The target is a DUF3617 family protein from Hyphomicrobiales: MMRRPLALLVLMAAPTLAQAAGGPLDGNYGNKEGCIYARTGDSSGADDFFLLTKEALTTSVAACEIKKIGKTHGDTTDVTFSCQAEGEDSGGDIAGKVIRTGKDAVKVTMGDGSSYGPYKRCK

The starting design is a minibinder of 67 residues: QTERERLREELASKQAKFAKFLAVVKKKQAAAGLGGMDLVEGMSSADRNLYHHKKRKIEKLQEALAQ

The predicted pose of the binder on its target:
């Protein structure tokens, strides 16, 4: 009996990780307090506060408007911020980068040496 | 007693920083020609987020001291 079953080798492609499509500014990113604020409009007032949206980067001590969202190159999106830190009379434009560091996480670096993150995508 | 003193010192510090923040916002609005607008209505998205955060912290400290 010389029957060989024809083994159909089905290459099972792993499902692609399409859950976080597009650049990092397709959603909000923050710590627990920042994400609660983004969802509800309410803040607890906790000192550990970070929120990144398409419009703004906000910490407990700094407010940055996003003036321009540039191109995304790999995991990095160029962003121009206009920041005002606590106690300063004026701010200015700062070049920054929003960098995807995981499936649902980003960090932010700015040309003045400031660095934020990593922070997870808000639900 | 020591906890109440710590809370009073923190509240005074946060209130002073909040006043400085509001003064900077008012200055920015005047420079942008928005000086006739309600202060909060004229805030940028970033300034409004920070305003609500700072205000809530002060309210929590005041509530703690009222106990």
């Amino acid at each position: 009996m010389m029957r060989r079953p024809l083994a159909l080798l089905v290459l099972m492609a792993a499902p692609t990780l399409a859950q976080a499509a597009g650049g990092p500014l397709d959603g909000n990113y923050g710590n627990k307090e920042g994400c609660i604020y983004a969802r509800t409009g309410d803040s607890s007032g906790a000192d550990d506060f970070f929120l990144l949206t398409k419009e703004a980067l906000t910490t407990s001590v700094a407010a940055c408007e996003i003036k321009k969202i540039g191109k995304t190159h790999g995991d990095t999106t160029d962003v121009t911020f206009s920041c005002q830190a606590e106690g300063e009379d004026s701010g200015g434009d700062i070049a920054g980068k929003v960098i995807r560091t995981g499936k649902d996480a980003v960090k932010v670096t700015m040309g003045d040496g400031s660095s934020y993150g990593p922070y997870k995508r808000c639900k | 007693q020591t906890e109440r003193e710590r809370l009073r010192e923190e509240l005074a510090s946060k209130q002073a920083k909040f006043a400085k923040f509001l003064a900077v916002v008012k200055k920015k609005q005047a420079a942008a020609g928005l000086g006739g607008m309600d202060l909060v209505e004229g805030m940028s998205s970033a300034d409004r987020n920070l305003y609500h955060h700072k205000k809530r912290k002060i309210e929590k400290l005041q509530e703690a001291l009222a106990q």

The site combines a strand surface, carrying target T58 and A62 through E65, with nearby Y37 and two acidic loops, one around S43 to D47 and the other from E86 to D89. The binder's second helix lies across the strands and the first loop, while its first helix reaches target Q84 and E86. All structures here are computed, as is every verdict on whether an edit strengthens, weakens or preserves binding; nothing is measured. Each candidate is made from, and compared with, the best design so far, called the parent sequence.

The first candidate, N49D, is predicted to be inferior to the parent sequence at binding the target. Binder N49, on the second helix, hydrogen-bonds to target Y37 and T58. Aspartate touches both but bonds only to Y37, and binder R56 loses a salt bridge to target D42. Unlike an amide, a carboxylate cannot donate a hydrogen bond, which may explain the lost link to T58.

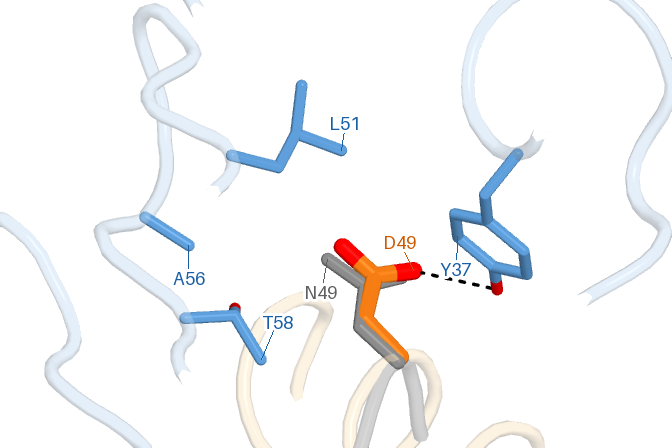
N49D is shown with the old side chain in gray, the new one in orange, and target Y37, L51, A56 and T58 in blue. Each close-up shows one of several predicted models, with close polar atoms joined by dashes; the text follows the consensus of the predictions, so the two can differ.

With the parent sequence as the baseline, V24R raises predicted affinity. On the binder's first helix, valine and arginine both rest against target Q84, so the contacts do not explain the gain. A positive charge may suit the acidic loop nearby. R24 is carried forward.

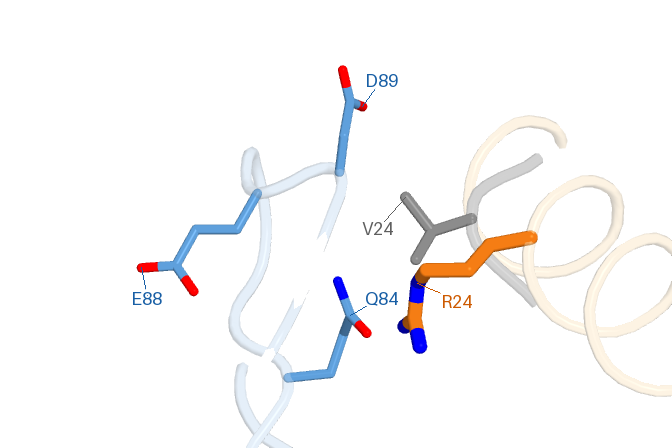
V24R is shown beside target Q84, E88 and D89.

What A46V does to modelled binding is reduce it sharply. Binder A46, early in the second helix, fits against target A63, C64 and E65, and with valine there the binder cannot be placed reliably. The helix probably sits too close to this strand to admit a branched side chain.

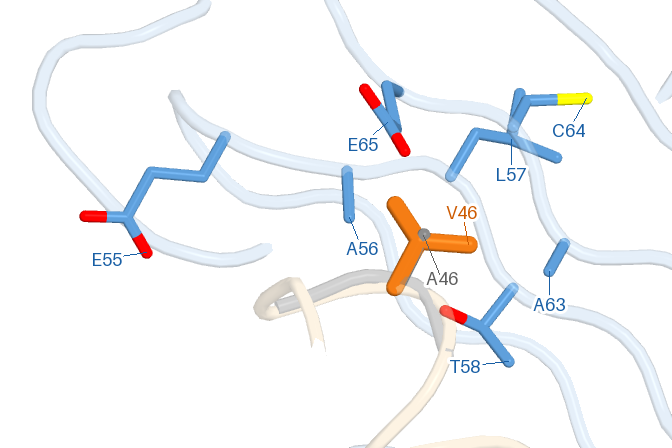
A46V is laid onto the parent's pose, near target T58, A63, C64 and E65.

The L50Y candidate is expected to bind more tightly than the parent sequence. Leucine, on the second helix, contacts target T58, S60, A62 and A63. Tyrosine lies against target V61 and A63 and hydrogen-bonds to E86. Binder K60 also gains a bond to the backbone of target S44, although binder K17 loses a salt bridge to target E86 and binder N49 its bond to target T58. A flat ring may cover this surface better than leucine does. Y50 joins the parent sequence.

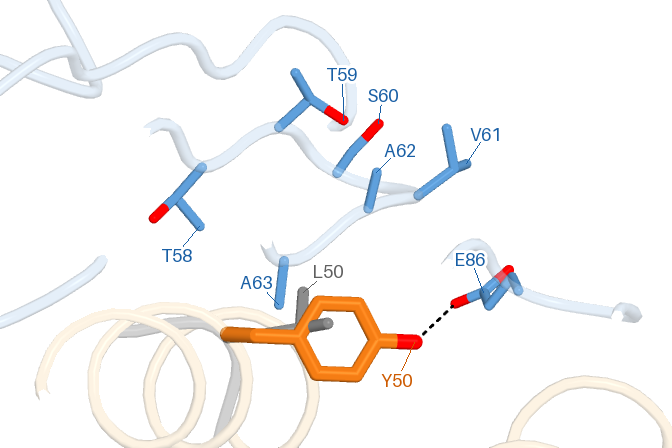
L50Y is shown with target T58 through A63 and E86.

In binding the target, N49D/Y50F is computed to be on par with the parent sequence, which stays as it is. Phenylalanine gives up the hydrogen bond to target E86 but contacts that residue along with T58, V61, A62 and A63. Aspartate reproduces the current contacts of binder N49. It may cost less this time because the bond to target T58 is already gone, though the two edits could also offset each other.

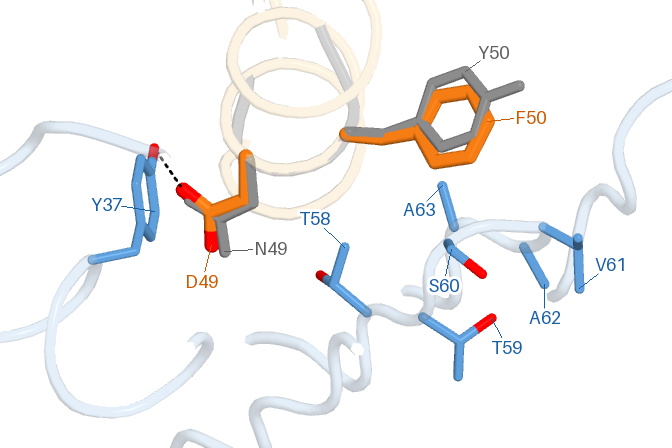
N49D/Y50F is shown with target Y37 and T58 through A63.

Against the parent sequence, D47L/R56H greatly lowers predicted affinity. Binder D47 sits near the like-charged target E65; leucine removes that repulsion but only grazes target A63 and Q84. Binder R56 runs along target S43, S44 and G45, whereas histidine reaches only S43, bonding to its backbone. Binder H53 also loses its hold on target G45 and A46. A loosened grip on this loop is a plausible cause, but neither edit can be blamed alone.

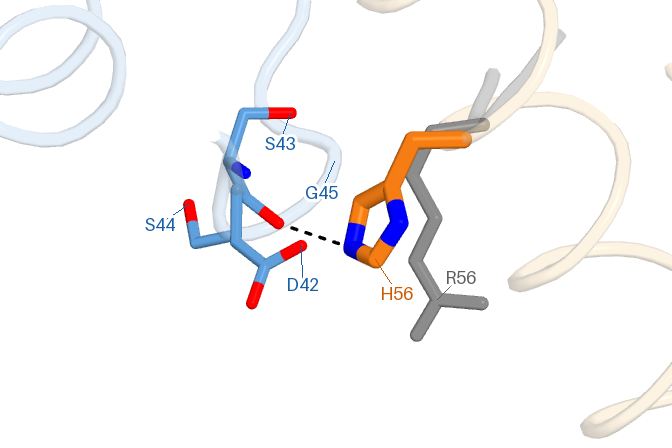
R56H is shown beside target D42, S43, S44 and G45.

The modelled effect of A46F is a large loss of binding. The alanine's close fit against target A63, C64 and E65 gives way to a complex with no dependable arrangement. If valine is too bulky here, an aromatic ring presumably is as well.

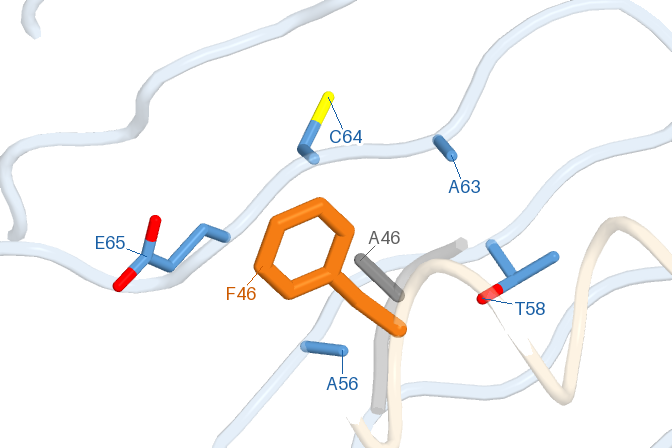
A46F is shown with target A56, T58, A63, C64 and E65.

The A46L candidate is expected to bind far less tightly than the parent sequence, and again no trustworthy placement emerges. Leucine favors helices and branches farther from the backbone than valine, so the shared problem appears to be size against the target strand.

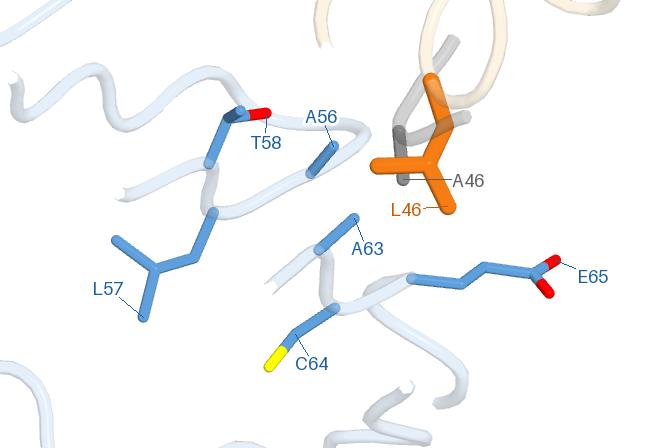
A46L is shown with target A56 through T58 and A63 through E65.

Y50R/K57Y makes the binder far inferior to the parent sequence in predicted binding. Arginine at 50 retains contact with target A63 but loses V61 and the hydrogen bond to E86. Farther along the second helix, tyrosine at 57 still touches target G45 but cannot replace the lysine's salt bridge to target D47. Each edit removes an interaction, and their costs cannot be separated.

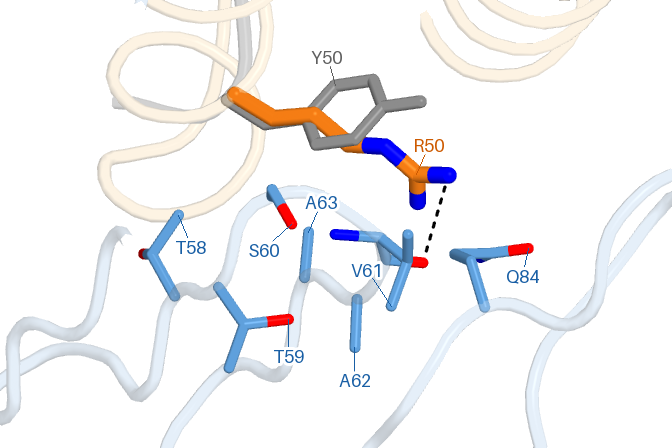
Y50R is shown with target T58 through A63 and Q84.

Relative to the parent sequence, R24A/K54M lowers computed affinity steeply. Alanine at 24 scarcely reaches target Q84. Binder K54, on the second helix, bonds to the backbone of target S60 and pairs with target E86, and uncharged methionine does neither. Binder Y50 and K60 lose their hydrogen bonds too. New polar contacts from binder K17, K28 and H53 apparently do not compensate, and either edit may contribute to the loss.

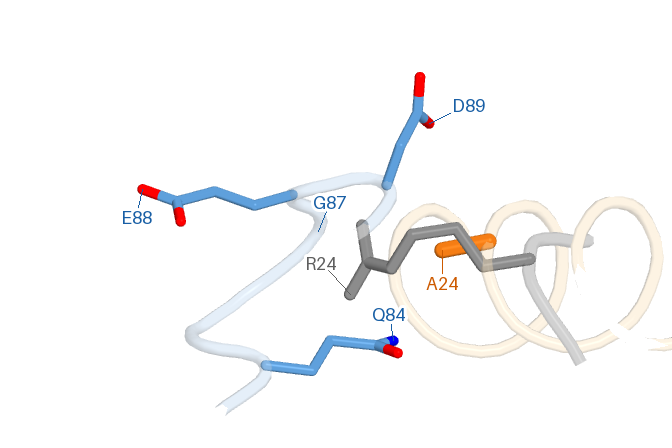
R24A is shown beside target Q84, G87, E88 and D89.

What R24N does to predicted binding is essentially nothing. Contact with target Q84 is exchanged for hydrogen bonds to the backbone of target E88 and D89, while binder K20 engages target G87 and forms a salt bridge with D89. One way of holding this region seems to substitute for another. The parent sequence keeps R24.

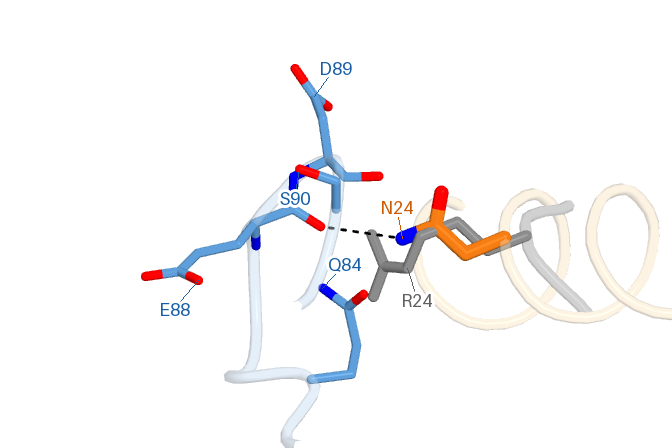
R24N is shown beside target Q84, E88, D89 and S90.

The K17M candidate is expected to bind about as well as the parent sequence and is not adopted. From the first helix, lysine and methionine both lean on target E86, suggesting that this contact does not need a positive charge.

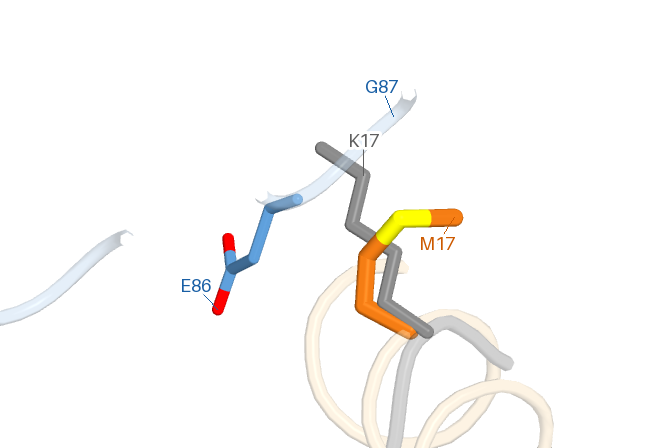
K17M is shown beside target E86 and G87.

For binding the target, K17H/H53N is predicted to be superior to the parent sequence. Histidine at 17 preserves contact with target E86. On the second helix, asparagine at 53 keeps the hydrogen bonds to target S43 and the backbone of target A46, and still touches G45 and F49, though no longer S60. Binder N49 regains its bond to target T58, and binder Y50 now reaches target S60. The smaller residue at 53 may let its neighbors settle, but neither edit is tested alone. Both are carried forward.

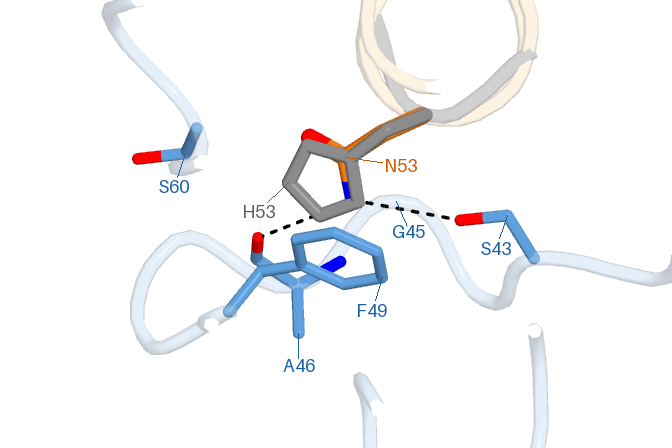
H53N is shown with target S43, G45, A46, F49 and S60.

With this parent sequence as the baseline, Y50K/K60G greatly lowers modelled affinity. Lysine at 50 forms a salt bridge with target E86, bonds to the backbone of V61 and touches A62 and A63, but the ring's coverage of S60 is gone. Glycine at 60 loses the bond to the backbone of target S44 and may also destabilize the second helix. Whichever edit matters more, a new salt bridge does not guarantee a gain.

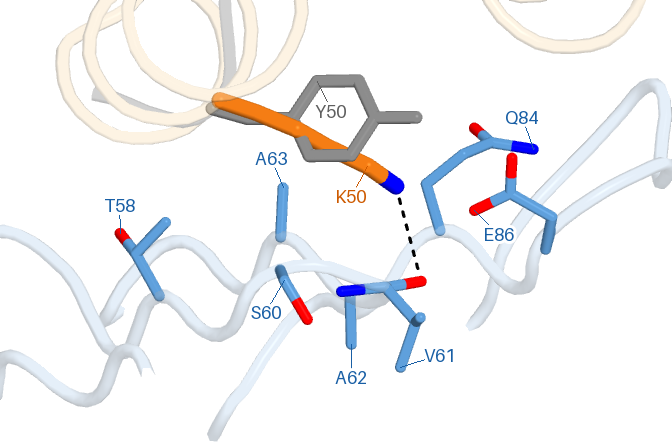
Y50K is shown with target T58, S60 through A63, Q84 and E86.

R24L has essentially no effect on computed binding and is not kept. Leucine contacts target D89 in place of Q84, binder K20 again engages target G87 and D89, and binder Y50 loses its bond to target E86. Since both leucine and asparagine match arginine, positive charge seems unnecessary at 24.

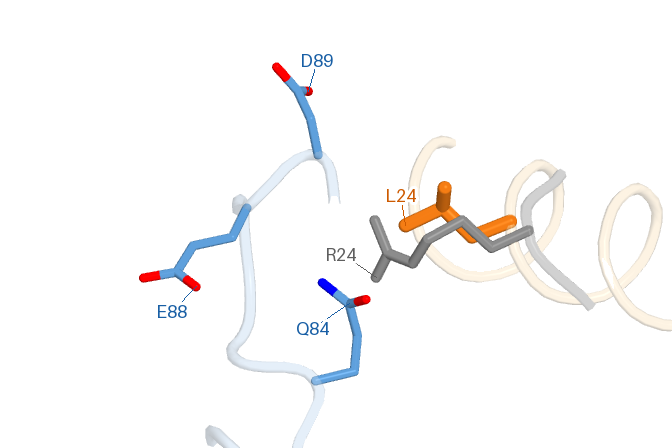
R24L is shown beside target Q84, E88 and D89.

The Y50F candidate is expected to bind about as tightly as the parent sequence, which retains tyrosine. Phenylalanine loses the hydrogen bond to target E86 but covers target S60 through A63. This single edit suggests that the ring matters more than the hydroxyl.

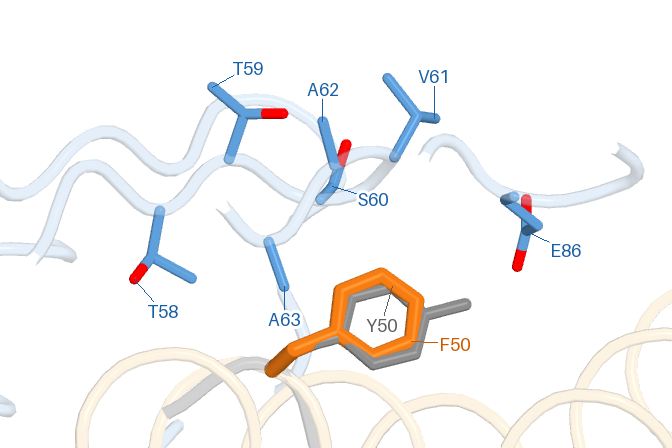
Y50F is shown with target T58 through A63 and E86.

R48H leaves the binder on par with the parent sequence in predicted binding and is not carried forward. Either side chain at this second-helix position only brushes target Y37, so there is probably little to gain or lose.

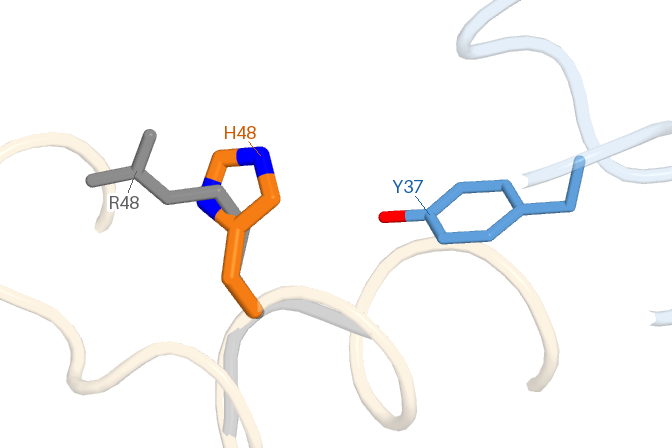
R48H is shown beside target Y37.

S44V keeps computed affinity near the level of the parent sequence. Binder S44, in the loop before the second helix, touches and hydrogen-bonds to target E65. Valine keeps the contact without the bond, which therefore seems to add little. Serine stays.

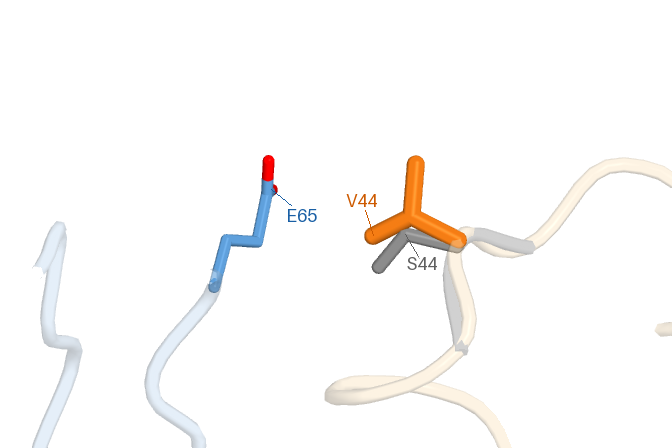
S44V is shown beside target E65.

What K54E does to predicted binding is reduce it severely. The salt bridge to target E86 and the bond to the backbone of target S60 both disappear, and binder Y50 also loses contact with E86. Glutamate puts a negative charge where the acidic target had a positive partner, so repulsion likely adds to the cost of the lost bonds.

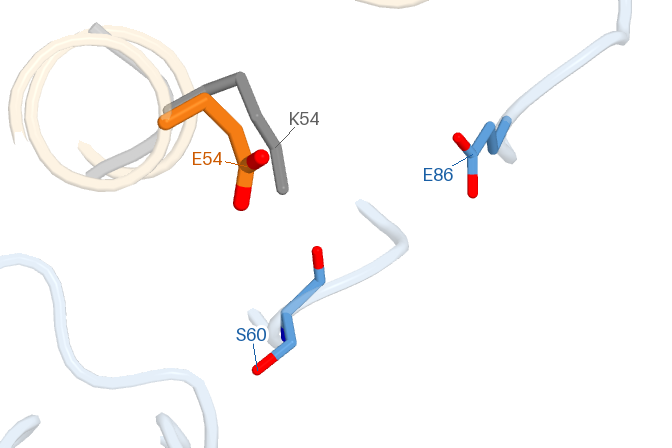
K54E is shown with target S60 and E86.

The best design overall is K17H/V24R/L50Y/H53N, predicted to bind far better than the starting design, with a confidently modelled interface: QTERERLREELASKQAHFAKFLARVKKKQAAAGLGGMDLVEGMSSADRNYYHNKKRKIEKLQEALAQ

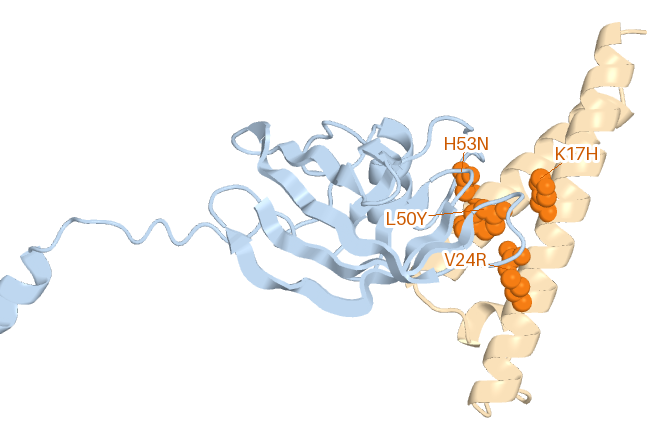
The final complex is shown with the target in pale blue, the binder in pale orange, and side chains that differ from the start as orange spheres.

The predictions favor an interface carried by the binder's second helix. Position 46 needs to stay small, with alanine against target A63 to E65. Position 50 does best with an aromatic ring, tyrosine or phenylalanine, over target S60 to A63, and position 54 with a lysine linking the backbone of target S60 to E86. Binder N49 and N53 supply hydrogen bonds, the former to target Y37 and T58 and the latter to the target's S43 loop, although the gain with N53 is seen only together with binder H17. Binder R56, K57 and K60 line that same loop and seem worth keeping, with the caveat that each is changed only alongside another edit.

The periphery is more permissive. Binder position 24 favors arginine over valine and accepts asparagine or leucine about equally, while positions 17, 44 and 48 tolerate the single edits tried. The predictions argue most clearly against bulk at 46 and negative charge at 54 and, on the weaker evidence of paired edits, against replacing the ring at 50 with a flexible basic side chain.